Interviewer: What chemical problem does this site pose?

Designer: The target, a DUF192 domain-containing protein from Alteromonadaceae, presents a site made mostly of loops, where acidic and basic side chains lie among aromatic rings and prolines. A binder has to cover the nonpolar patches while giving the neighbouring charges suitable partners. Every structure and outcome here is computed rather than measured, with effects judged by comparing modelled interfaces.

Interviewer: The target sequence is: MLRLLSLVFLVWVTTACTSVQADVVFGKARVKIGTLPDIFRVEFAHNDQQRAQGLMYRDELCPNCGMLFDFAESRIVAMWMKNTRVALDVAYFSEAGIISDIKTMAPYSLQPHPSSTEVRYALEMPAGWFAKNAVTVGQNIKIISAQKVKFR

The starting antibody Fv, with heavy chain (HC) and light chain (LC) each numbered sequentially, is: VH: EVQLVESGGGLVQPKGSLKLSCAASGFTLSLWTMNWVRQAPGKGLEWVARILEESKNSATYYADSVKDRFTISRDDSQSMLYLQMNNLKTEDTAMYYCVRPLNGVAGVPSYIVFQYWGQGTLVTVSA VL: DIQMTQSTSSLSASLGDRVTISCRASQDVGYGLNWYQQKPDGTVKVLIYYTSHLLSGVPSRFSGSGSGTDYSLTISNLEQEDIATYFCQQGYSLPTTFGGGTKLEIK

In silico complex, binder last:
């Protein structure tokens, strides 16, 4: 009896102590979305580490929070929801700012959600955000400013 | 327009060496992972080597069949990809393709897809 | 290493036919299953990536499906230009590997 309880306790303690996540620091961007009058402040993923992590491990997002991804050069891209606890929608858009795709992505899903054409950017927002704000394919997202993380 | 143009193929004896080149245009090479894929005459396709983009320190990976004999390298300032082939064997006889994969990089599965292919350069290893 | 098997090495069909080409992986490759077309002149193009997504410019008569270890490529309404060899490829893990190919001919 006592030996079985000790084994269960040791397994539980070792499992609880084995995870260390590297902190990723994101840039900041300001975007104008569609015809909305607001300027939205979003996090900015502009290097490989930032783009790979994205919004993984977040327990929640504020209603108008999100993340802008810059792929540096136009390409076919795909997002997935690995380790991503919050439900998200993604808008893919060209260097000119034209939205080509808006996709709904379920939490934790490993399903890839690719762009239909080559795009330079993706903007992730809380699930339903684009529909709620009447943002549709063919509308524009304008990057007002984008601040990369600097390291000395 | 993405273009990949291979050169440097030819006839070579076993245990010989050959260096293949791939001239890349229509994109910024330093931002892209690159690969070599080969096809022996009348056979299927075989992945040979992969070199990651500059931001990933151009890390290299090789098929077991060519490991320690082949070296993939890049010169991003000249938009060139290379494959140095040493100690060549008759089974290395193939058409060699320069390939740019689909690089999705953000929360994205690391699935490898070979999007753009060159026309290939033929290597014949024969006594 | 993950082995990719295309059990049919050669296939004959008539113009307008619906053709299905099968591919089996030795283990689960998730969504990392892709399809390539090699024309008789040797040119290679990706048709379908991530199991079912068509690359821009690929005719809609091509479709892909499958999961786990079993995948297929379907050509509806076969056309003369579809004469080619078709390869599946798993992009799930290194070394990335190809099936042996299925040569499609018009009878």
């Amino acid at each position: 009896m006592l030996r079985l309880l000790s084994l269960v306790f040791l397994v539980w303690v070792t499992t609880a102590c084995t995870s260390v996540q590297a902190d990723v620091v994101f840039g900041k961007a300001r975007v104008k979305i569609g015809t909305l009058p607001d300027i939205f402040r979003v996090e900015f993923a502009h290097n490989d580490q930032q783009r790979a992590q994205g919004l993984m491990y977040r327990d929640e997002l504020c209603p108008n929070c999100g993340m802008l991804f810059d792929f540096a050069e136009s390409r076919i891209v795909a997002m997935w929801m690995k380790n991503t606890r919050v439900a998200l929608d993604v808008a893919y858009f060209s260097e000119a700012g034209i939205i080509s795709d808006i996709k709904t992505m379920a939490p934790y899903s490993l399903q890839p959600h690719p762009s239909s054409t080559e795009v330079r950017y993706a903007l992730e927002m809380p699930a339903g955000w684009f529909a709620k704000n009447a943002v549709t394919v063919g509308q524009n997202i304008k990057i007002i400013s984008a601040q990369k993380v600097k390291f000395r | 327009e993405v273009q990949l143009v291979e050169s440097g193929g030819g006839l070579v004896q076993p245990k010989g060496s050959l260096k293949l080149s791939c001239a890349a245009s229509g994109f910024t090479l330093s931002l892209w992972t690159m690969n070599w894929v080969r096809q022996a005459p009348g056979k299927g396709l075989e992945w040979v080597a992969r070199i990651l983009e500059e931001s990933k320190n151009s890390a290299t990976y090789y098929a077991d069949s060519v490991k320690d004999r082949f070296t993939i390298s890049r010169d991003d300032s000249q938009s060139m990809l290379y494959l140095q082939m040493n100690n060549l064997k008759t089974e290395d006889t193939a058409m060699y393709y320069c390939v740019r994969p689909l690089n999705g990089v953000a929360g994205v599965p690391s699935y490898i897809v070979f999007q753009y292919w060159g026309q290939g350069t033929l290597v014949t290893v024969s006594a | 290493d993950i082995q990719m098997t295309q059990s049919t090495s050669s296939l004959s069909a008539s113009l307008g036919d619906r053709v299905t080409i099968s591919c089996r992986a030795s283990q689960d490759v998730g969504y990392g299953l892709n399809w390539y077309q090699q024309k008789p002149d040797g040119t290679v193009k990706v048709l379908i990536y991530y199991t079912s997504h068509l690359l821009s410019g690929v005719p809609s008569r091509f479709s892909g499906s499958g999961s786990g270890t079993d995948y297929s490529l379907t050509i509806s309404n076969l056309e003369q230009e579809d004469i080619a060899t078709y390869f599946c490829q798993q992009g799930y893990s290194l070394p990335t590997t190809f099936g042996g190919g299925t040569k499609l001919e018009i009878k």

What does the first step, HC W32V, do?

Designer: Predicted binding is sharply reduced. In CDR-H1, Trp32 hydrogen-bonds to target Glu73 and lies against target Arg75. Valine has neither the ring NH nor the broad face, which probably explains why the model cannot place this variant reliably.

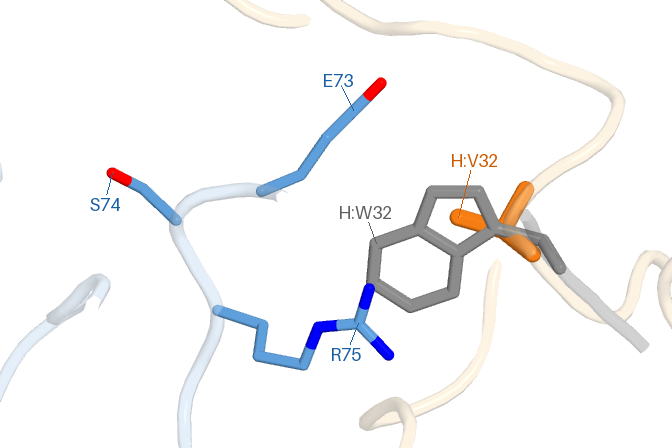
HC W32V beside target Glu73, Ser74 and Arg75, with the old side chain gray, the new one orange and target residues blue. The close-ups each come from a single predicted structure, whose polar contacts are dashed; only those that persist from model to model count as bonds in the text.

Interviewer: What about HC F27S with HC T28S, in the same loop?

Designer: The pair greatly reduces predicted binding. Phe27 only grazes target Glu73, while Thr28 hydrogen-bonds to it through backbone and side chain. With two serines the docking becomes uncertain, and this step cannot divide the blame.

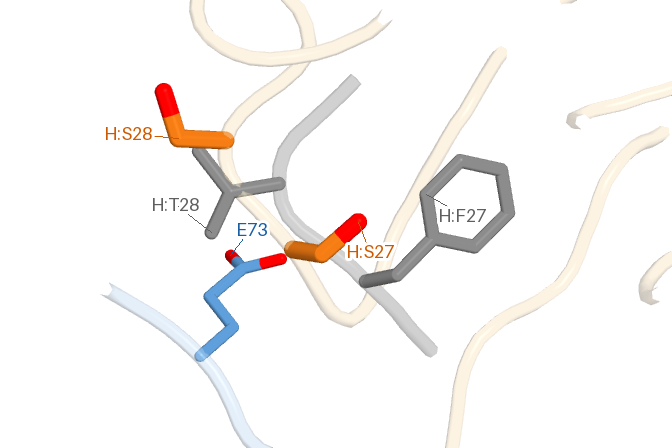
HC F27S and T28S near target Glu73.

Interviewer: And HC S55F, in CDR-H2?

Designer: Predicted binding is much reduced, with no dependable pose. Ser55 hydrogen-bonds to Asp48 on a target helix. Phenylalanine removes the hydroxyl and brings a bulky nonpolar ring toward a carboxylate, a likely mismatch.

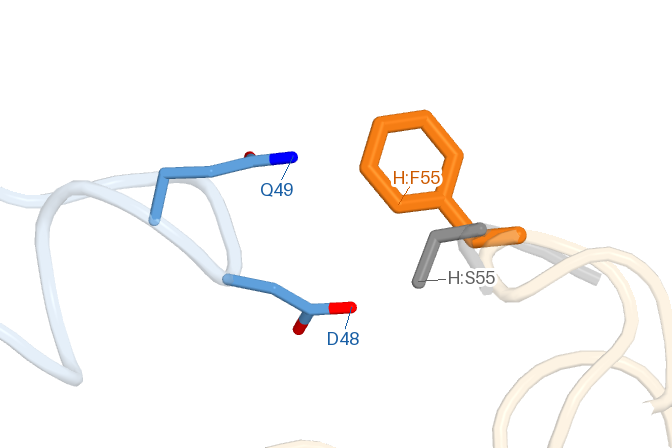
HC S55F with target Asp48 and Gln49.

Interviewer: How does HC T28S fare alone?

Designer: It too brings a large reduction in predicted binding, and the placement is again unresolved. Serine could in principle make both bonds to target Glu73, so the contacts don't explain this. Threonine's methyl may help orient the hydroxyl or steady the loop.

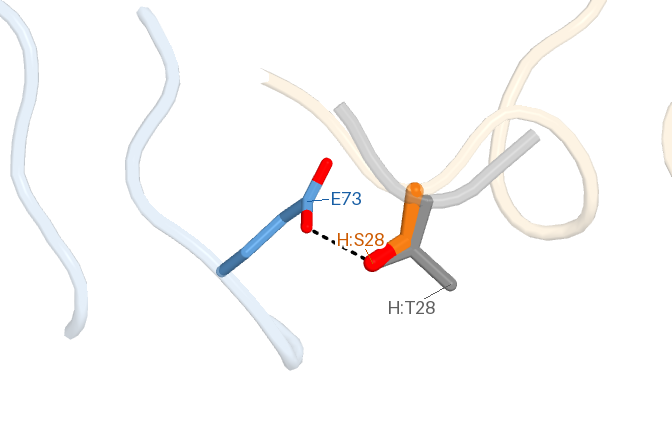
HC T28S next to target Glu73.

Interviewer: What happens with HC W32L?

Designer: Predicted binding is reduced by a wide margin, and no trustworthy complex emerges. Leucine is larger than valine but still cannot donate a hydrogen bond to target Glu73 or lay a flat face on target Arg75. Hydrophobic bulk alone seems insufficient.

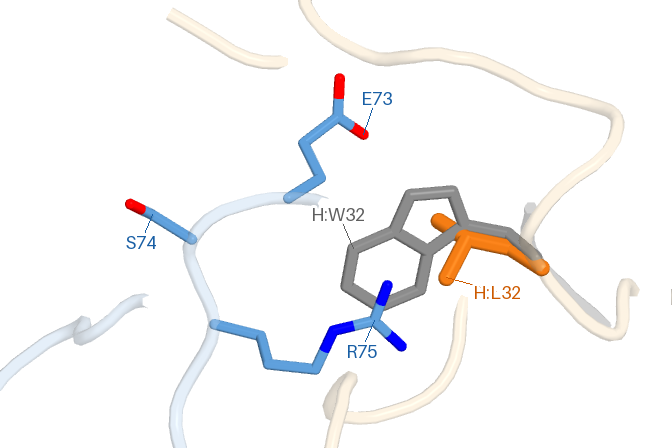
HC W32L laid onto the earlier design's pose, with target Glu73, Ser74 and Arg75.

Interviewer: Moving to CDR-H3, what does HC Y111L do?

Designer: It strongly reduces predicted binding. Tyr111 rests on target Pro112, and aromatic faces pair well with proline rings. Branched leucine presumably fits less well, though its pose is too uncertain to inspect.

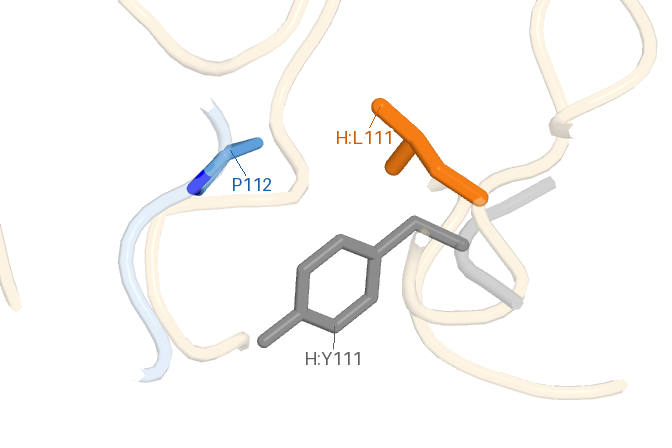
HC Y111L beside target Pro112.

Interviewer: And HC Y116L?

Designer: Again predicted binding is heavily reduced, with no settled arrangement. Tyr116, at the end of CDR-H3, hydrogen-bonds to target Glu118. Leucine offers that carboxylate no donor, which may account for the loss.

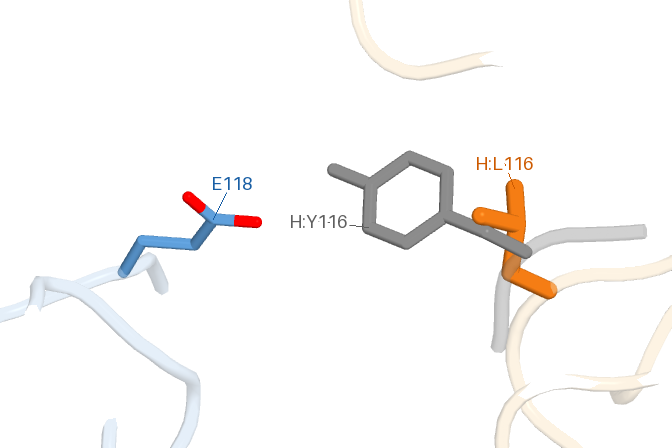
HC Y116L beside target Glu118.

Interviewer: What about LC Y31N, in CDR-L1?

Designer: Predicted binding is severely reduced. Tyr31 spans target Leu110, Gln111 and Pro112. Short, polar asparagine probably cannot cover that stretch, and the model finds no convincing fit. The starting design remains the incumbent.

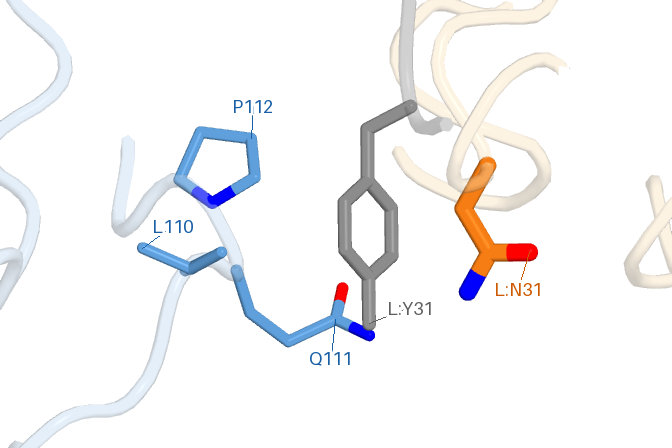
LC Y31N with target Leu110, Gln111 and Pro112.

Interviewer: What comes of HC V105F, in CDR-H3?

Designer: Predicted binding is greatly improved, and this becomes the incumbent. Val105 touches only target Phe71, whereas phenylalanine also reaches target Arg51 and Arg75. An aromatic ring suits both another ring and arginine's flat guanidinium group, so the wider contact may contribute.

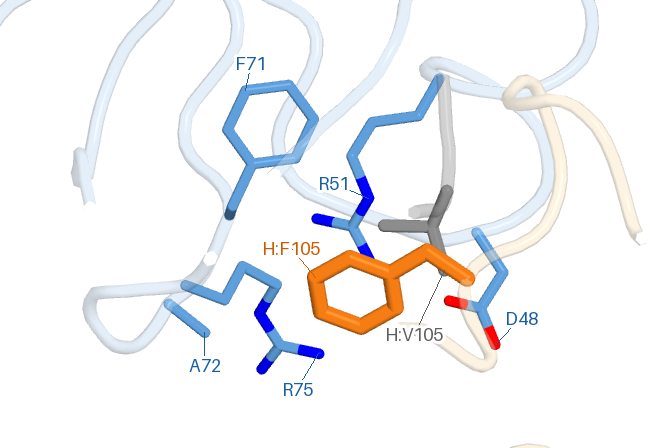
HC V105F among target Asp48, Arg51, Phe71, Ala72 and Arg75.

Interviewer: On that background, what about HC L102V with LC L54T?

Designer: Predicted binding is essentially unchanged. In CDR-H3, valine keeps leucine's contact with target Ile76. In CDR-L2, Leu54 has no lasting contact, and threonine just brushes target Ser116. HC Gln115 gains a hydrogen bond to target Glu118, HC Tyr116 leans on the same residue, and LC Leu55 meets target Ile76, all without net benefit. The incumbent stays.

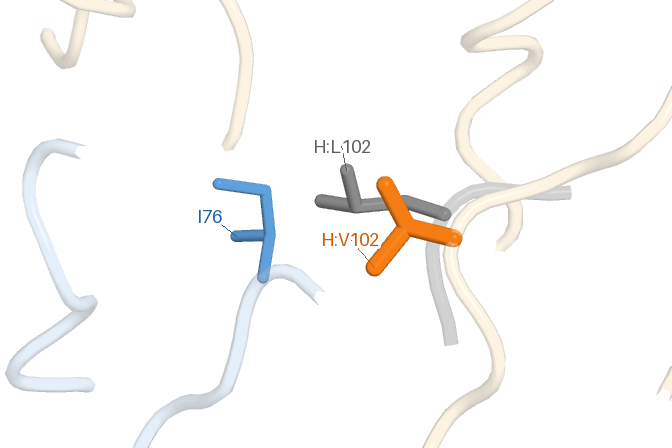
HC L102V against target Ile76.

Interviewer: And HC F105T with LC T51I?

Designer: That leaves predicted binding about level, so neither is kept. LC position 51, in CDR-L2, stays away from the target either way. HC Thr105 only skims target Arg51 and Phe71, giving up the ring's packing. The contacts don't explain why this costs so little, and they caution against treating an aromatic ring here as essential.

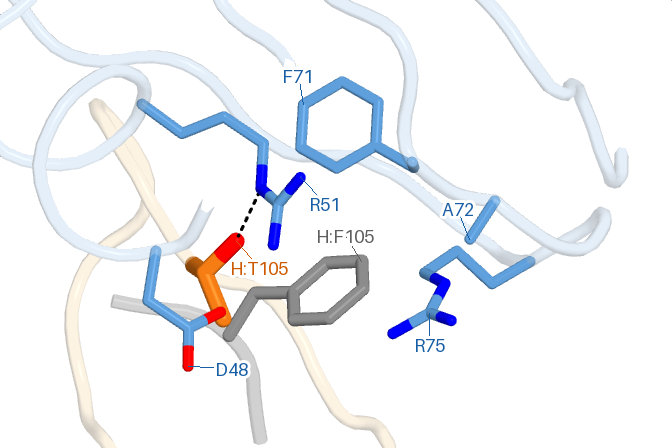
HC F105T with target Asp48, Arg51, Phe71, Ala72 and Arg75.

Interviewer: What does LC H53N do?

Designer: Predicted binding hardly moves, and the incumbent stands. Histidine and asparagine both sit against target Pro114, so this CDR-L2 contact apparently needs no ring. Added packing by HC Val108, HC Tyr111 and LC Tyr31, on target Trp80, Pro112 and Leu110 respectively, brings no clear advantage.

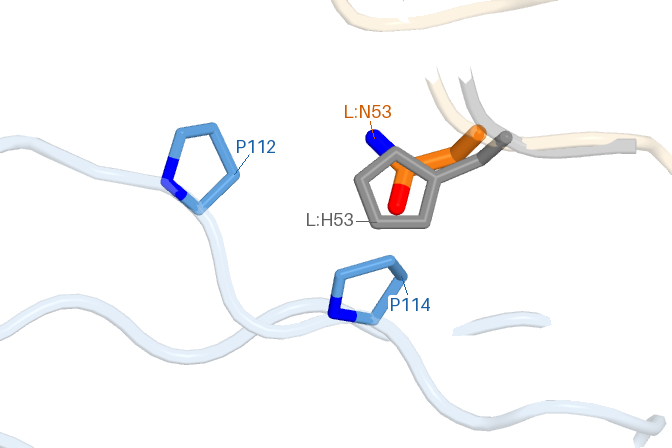
LC H53N near target Pro112 and Pro114.

Interviewer: How about HC W32R?

Designer: Predicted binding is far reduced. Arginine might seem a partner for target Glu73, but the model puts it near target Arg75, without tryptophan's hydrogen bond or packing. Repulsion probably compounds the loss of the indole. New contacts from HC Phe105 to target Val77 and Ala78, and from HC Val108 to target Trp80, do not compensate.

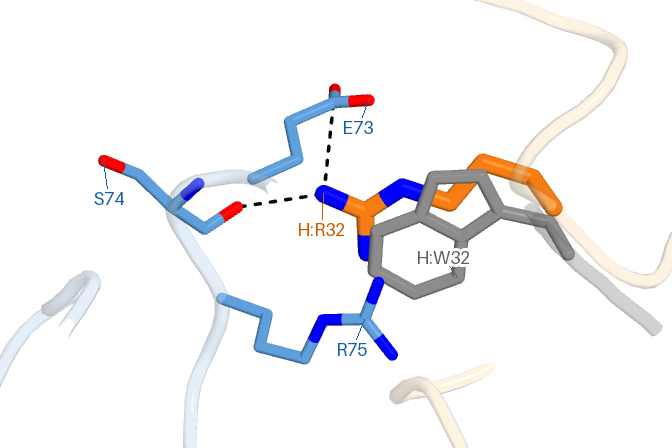
HC W32R with target Glu73, Ser74 and Arg75.

Interviewer: What about HC A106V with HC V108P, both in CDR-H3?

Designer: Together they improve predicted binding and give a new incumbent. Ala106 in the previous one only grazes the target helix. Val106 nestles against target Arg51, Phe71 and Met79 and makes a backbone-to-backbone hydrogen bond with target Ala78. Position 108 moves from target Ala78 to Trp80, where the new proline takes over from HC Pro109.

The neighbours shift too: the HC Asn103 backbone bonds to target Arg75, HC Gly104 pairs with the backbone of target Ala78, and HC Phe105 packs on that alanine. Valine may fill a nonpolar hollow while proline stiffens the loop, but neither can be credited separately.

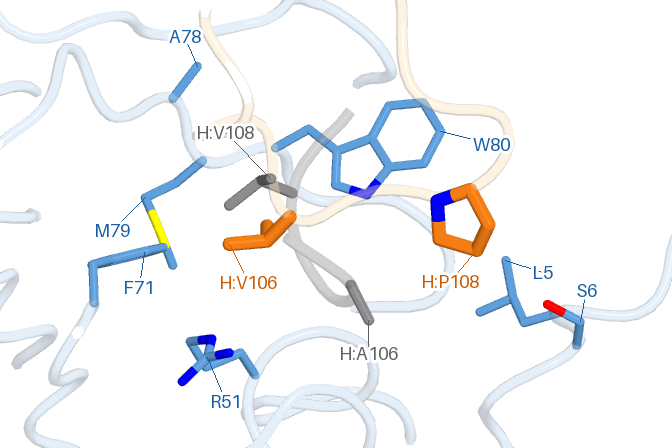
HC A106V and V108P, the earlier binder laid onto the variant's pose, with target residues including Arg51, Phe71, Ala78, Met79 and Trp80.

Interviewer: And LC Y31W with LC Y92I?

Designer: Predicted binding is reduced, so both are dropped. Tryptophan covers the same target Leu110, Gln111 and Pro112 as tyrosine, and position 92, in CDR-L3, makes no steady contact before or after. HC Pro109 even regains target Trp80, while HC Gln115 bonds to target Glu118 and LC Tyr49 to the backbone of target Ser115. The contacts explain neither the loss nor which replacement causes it.

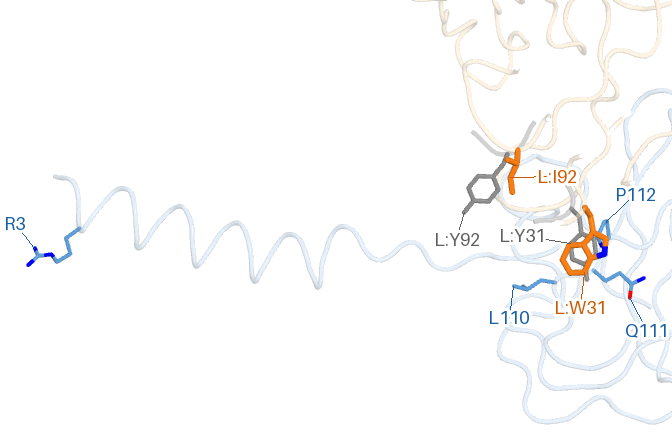
LC Y31W and Y92I, with target Arg3, Leu110, Gln111 and Pro112.

Interviewer: What does HC L102V do alongside HC N103D?

Designer: Predicted binding is improved, and both are carried forward. Val102 preserves the packing on target Ile76. Asp103 keeps the backbone hydrogen bond to target Arg75 and adds a salt bridge to it. That charge pair is a plausible cause, although N103D never appears alone. The HC Gln115 and LC Tyr49 hydrogen bonds return, but they also occur in the previous step, so they guarantee nothing.

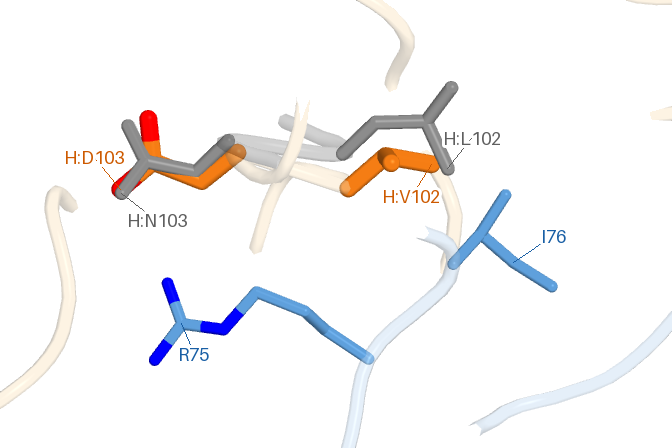
HC L102V and N103D beside target Arg75 and Ile76.

Interviewer: Which design is best overall?

Designer: This last incumbent, whose predicted binding is greatly improved over the start, with a confidently modelled interface. It carries HC L102V, N103D, V105F, A106V and V108P, all in CDR-H3.

Its sequence is: VH: EVQLVESGGGLVQPKGSLKLSCAASGFTLSLWTMNWVRQAPGKGLEWVARILEESKNSATYYADSVKDRFTISRDDSQSMLYLQMNNLKTEDTAMYYCVRPVDGFVGPPSYIVFQYWGQGTLVTVSA VL: DIQMTQSTSSLSASLGDRVTISCRASQDVGYGLNWYQQKPDGTVKVLIYYTSHLLSGVPSRFSGSGSGTDYSLTISNLEQEDIATYFCQQGYSLPTTFGGGTKLEIK

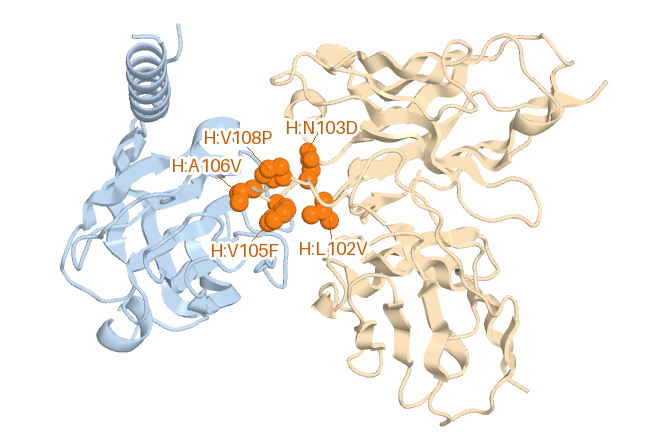
The whole final complex, target pale blue and binder pale orange, with side chains that differ from the start as orange spheres.

Interviewer: So what does this target want from a binder?

Designer: The predictions favor hydrogen-bonding partners for its acids: HC Thr28 and Trp32 for target Glu73, and HC Tyr116 for target Glu118. Near target Asp48 they favor a polar CDR-H2, with serine over phenylalanine at HC 55; in the final model, HC Lys56 makes a salt bridge there. Target Arg75 suits the face of HC Trp32 and an acid at HC 103.

They also favor a CDR-H3 that pairs with the backbone of target Ala78, with nonpolar side chains around it: HC Val106 on target Phe71 and Met79, and HC Pro108 on target Trp80. HC Phe105 ends up against target Ala78, Trp80 and Pro112, though its ring may be dispensable. Tyrosines at HC 111 and LC 31 cover target Pro112, while HC 102 and LC 53 look more tolerant.

What they disfavor is trading the interface's tryptophan and tyrosines for smaller side chains, trimming HC Thr28 to serine, placing a nonpolar ring by target Asp48, or bringing a positive charge close to target Arg75.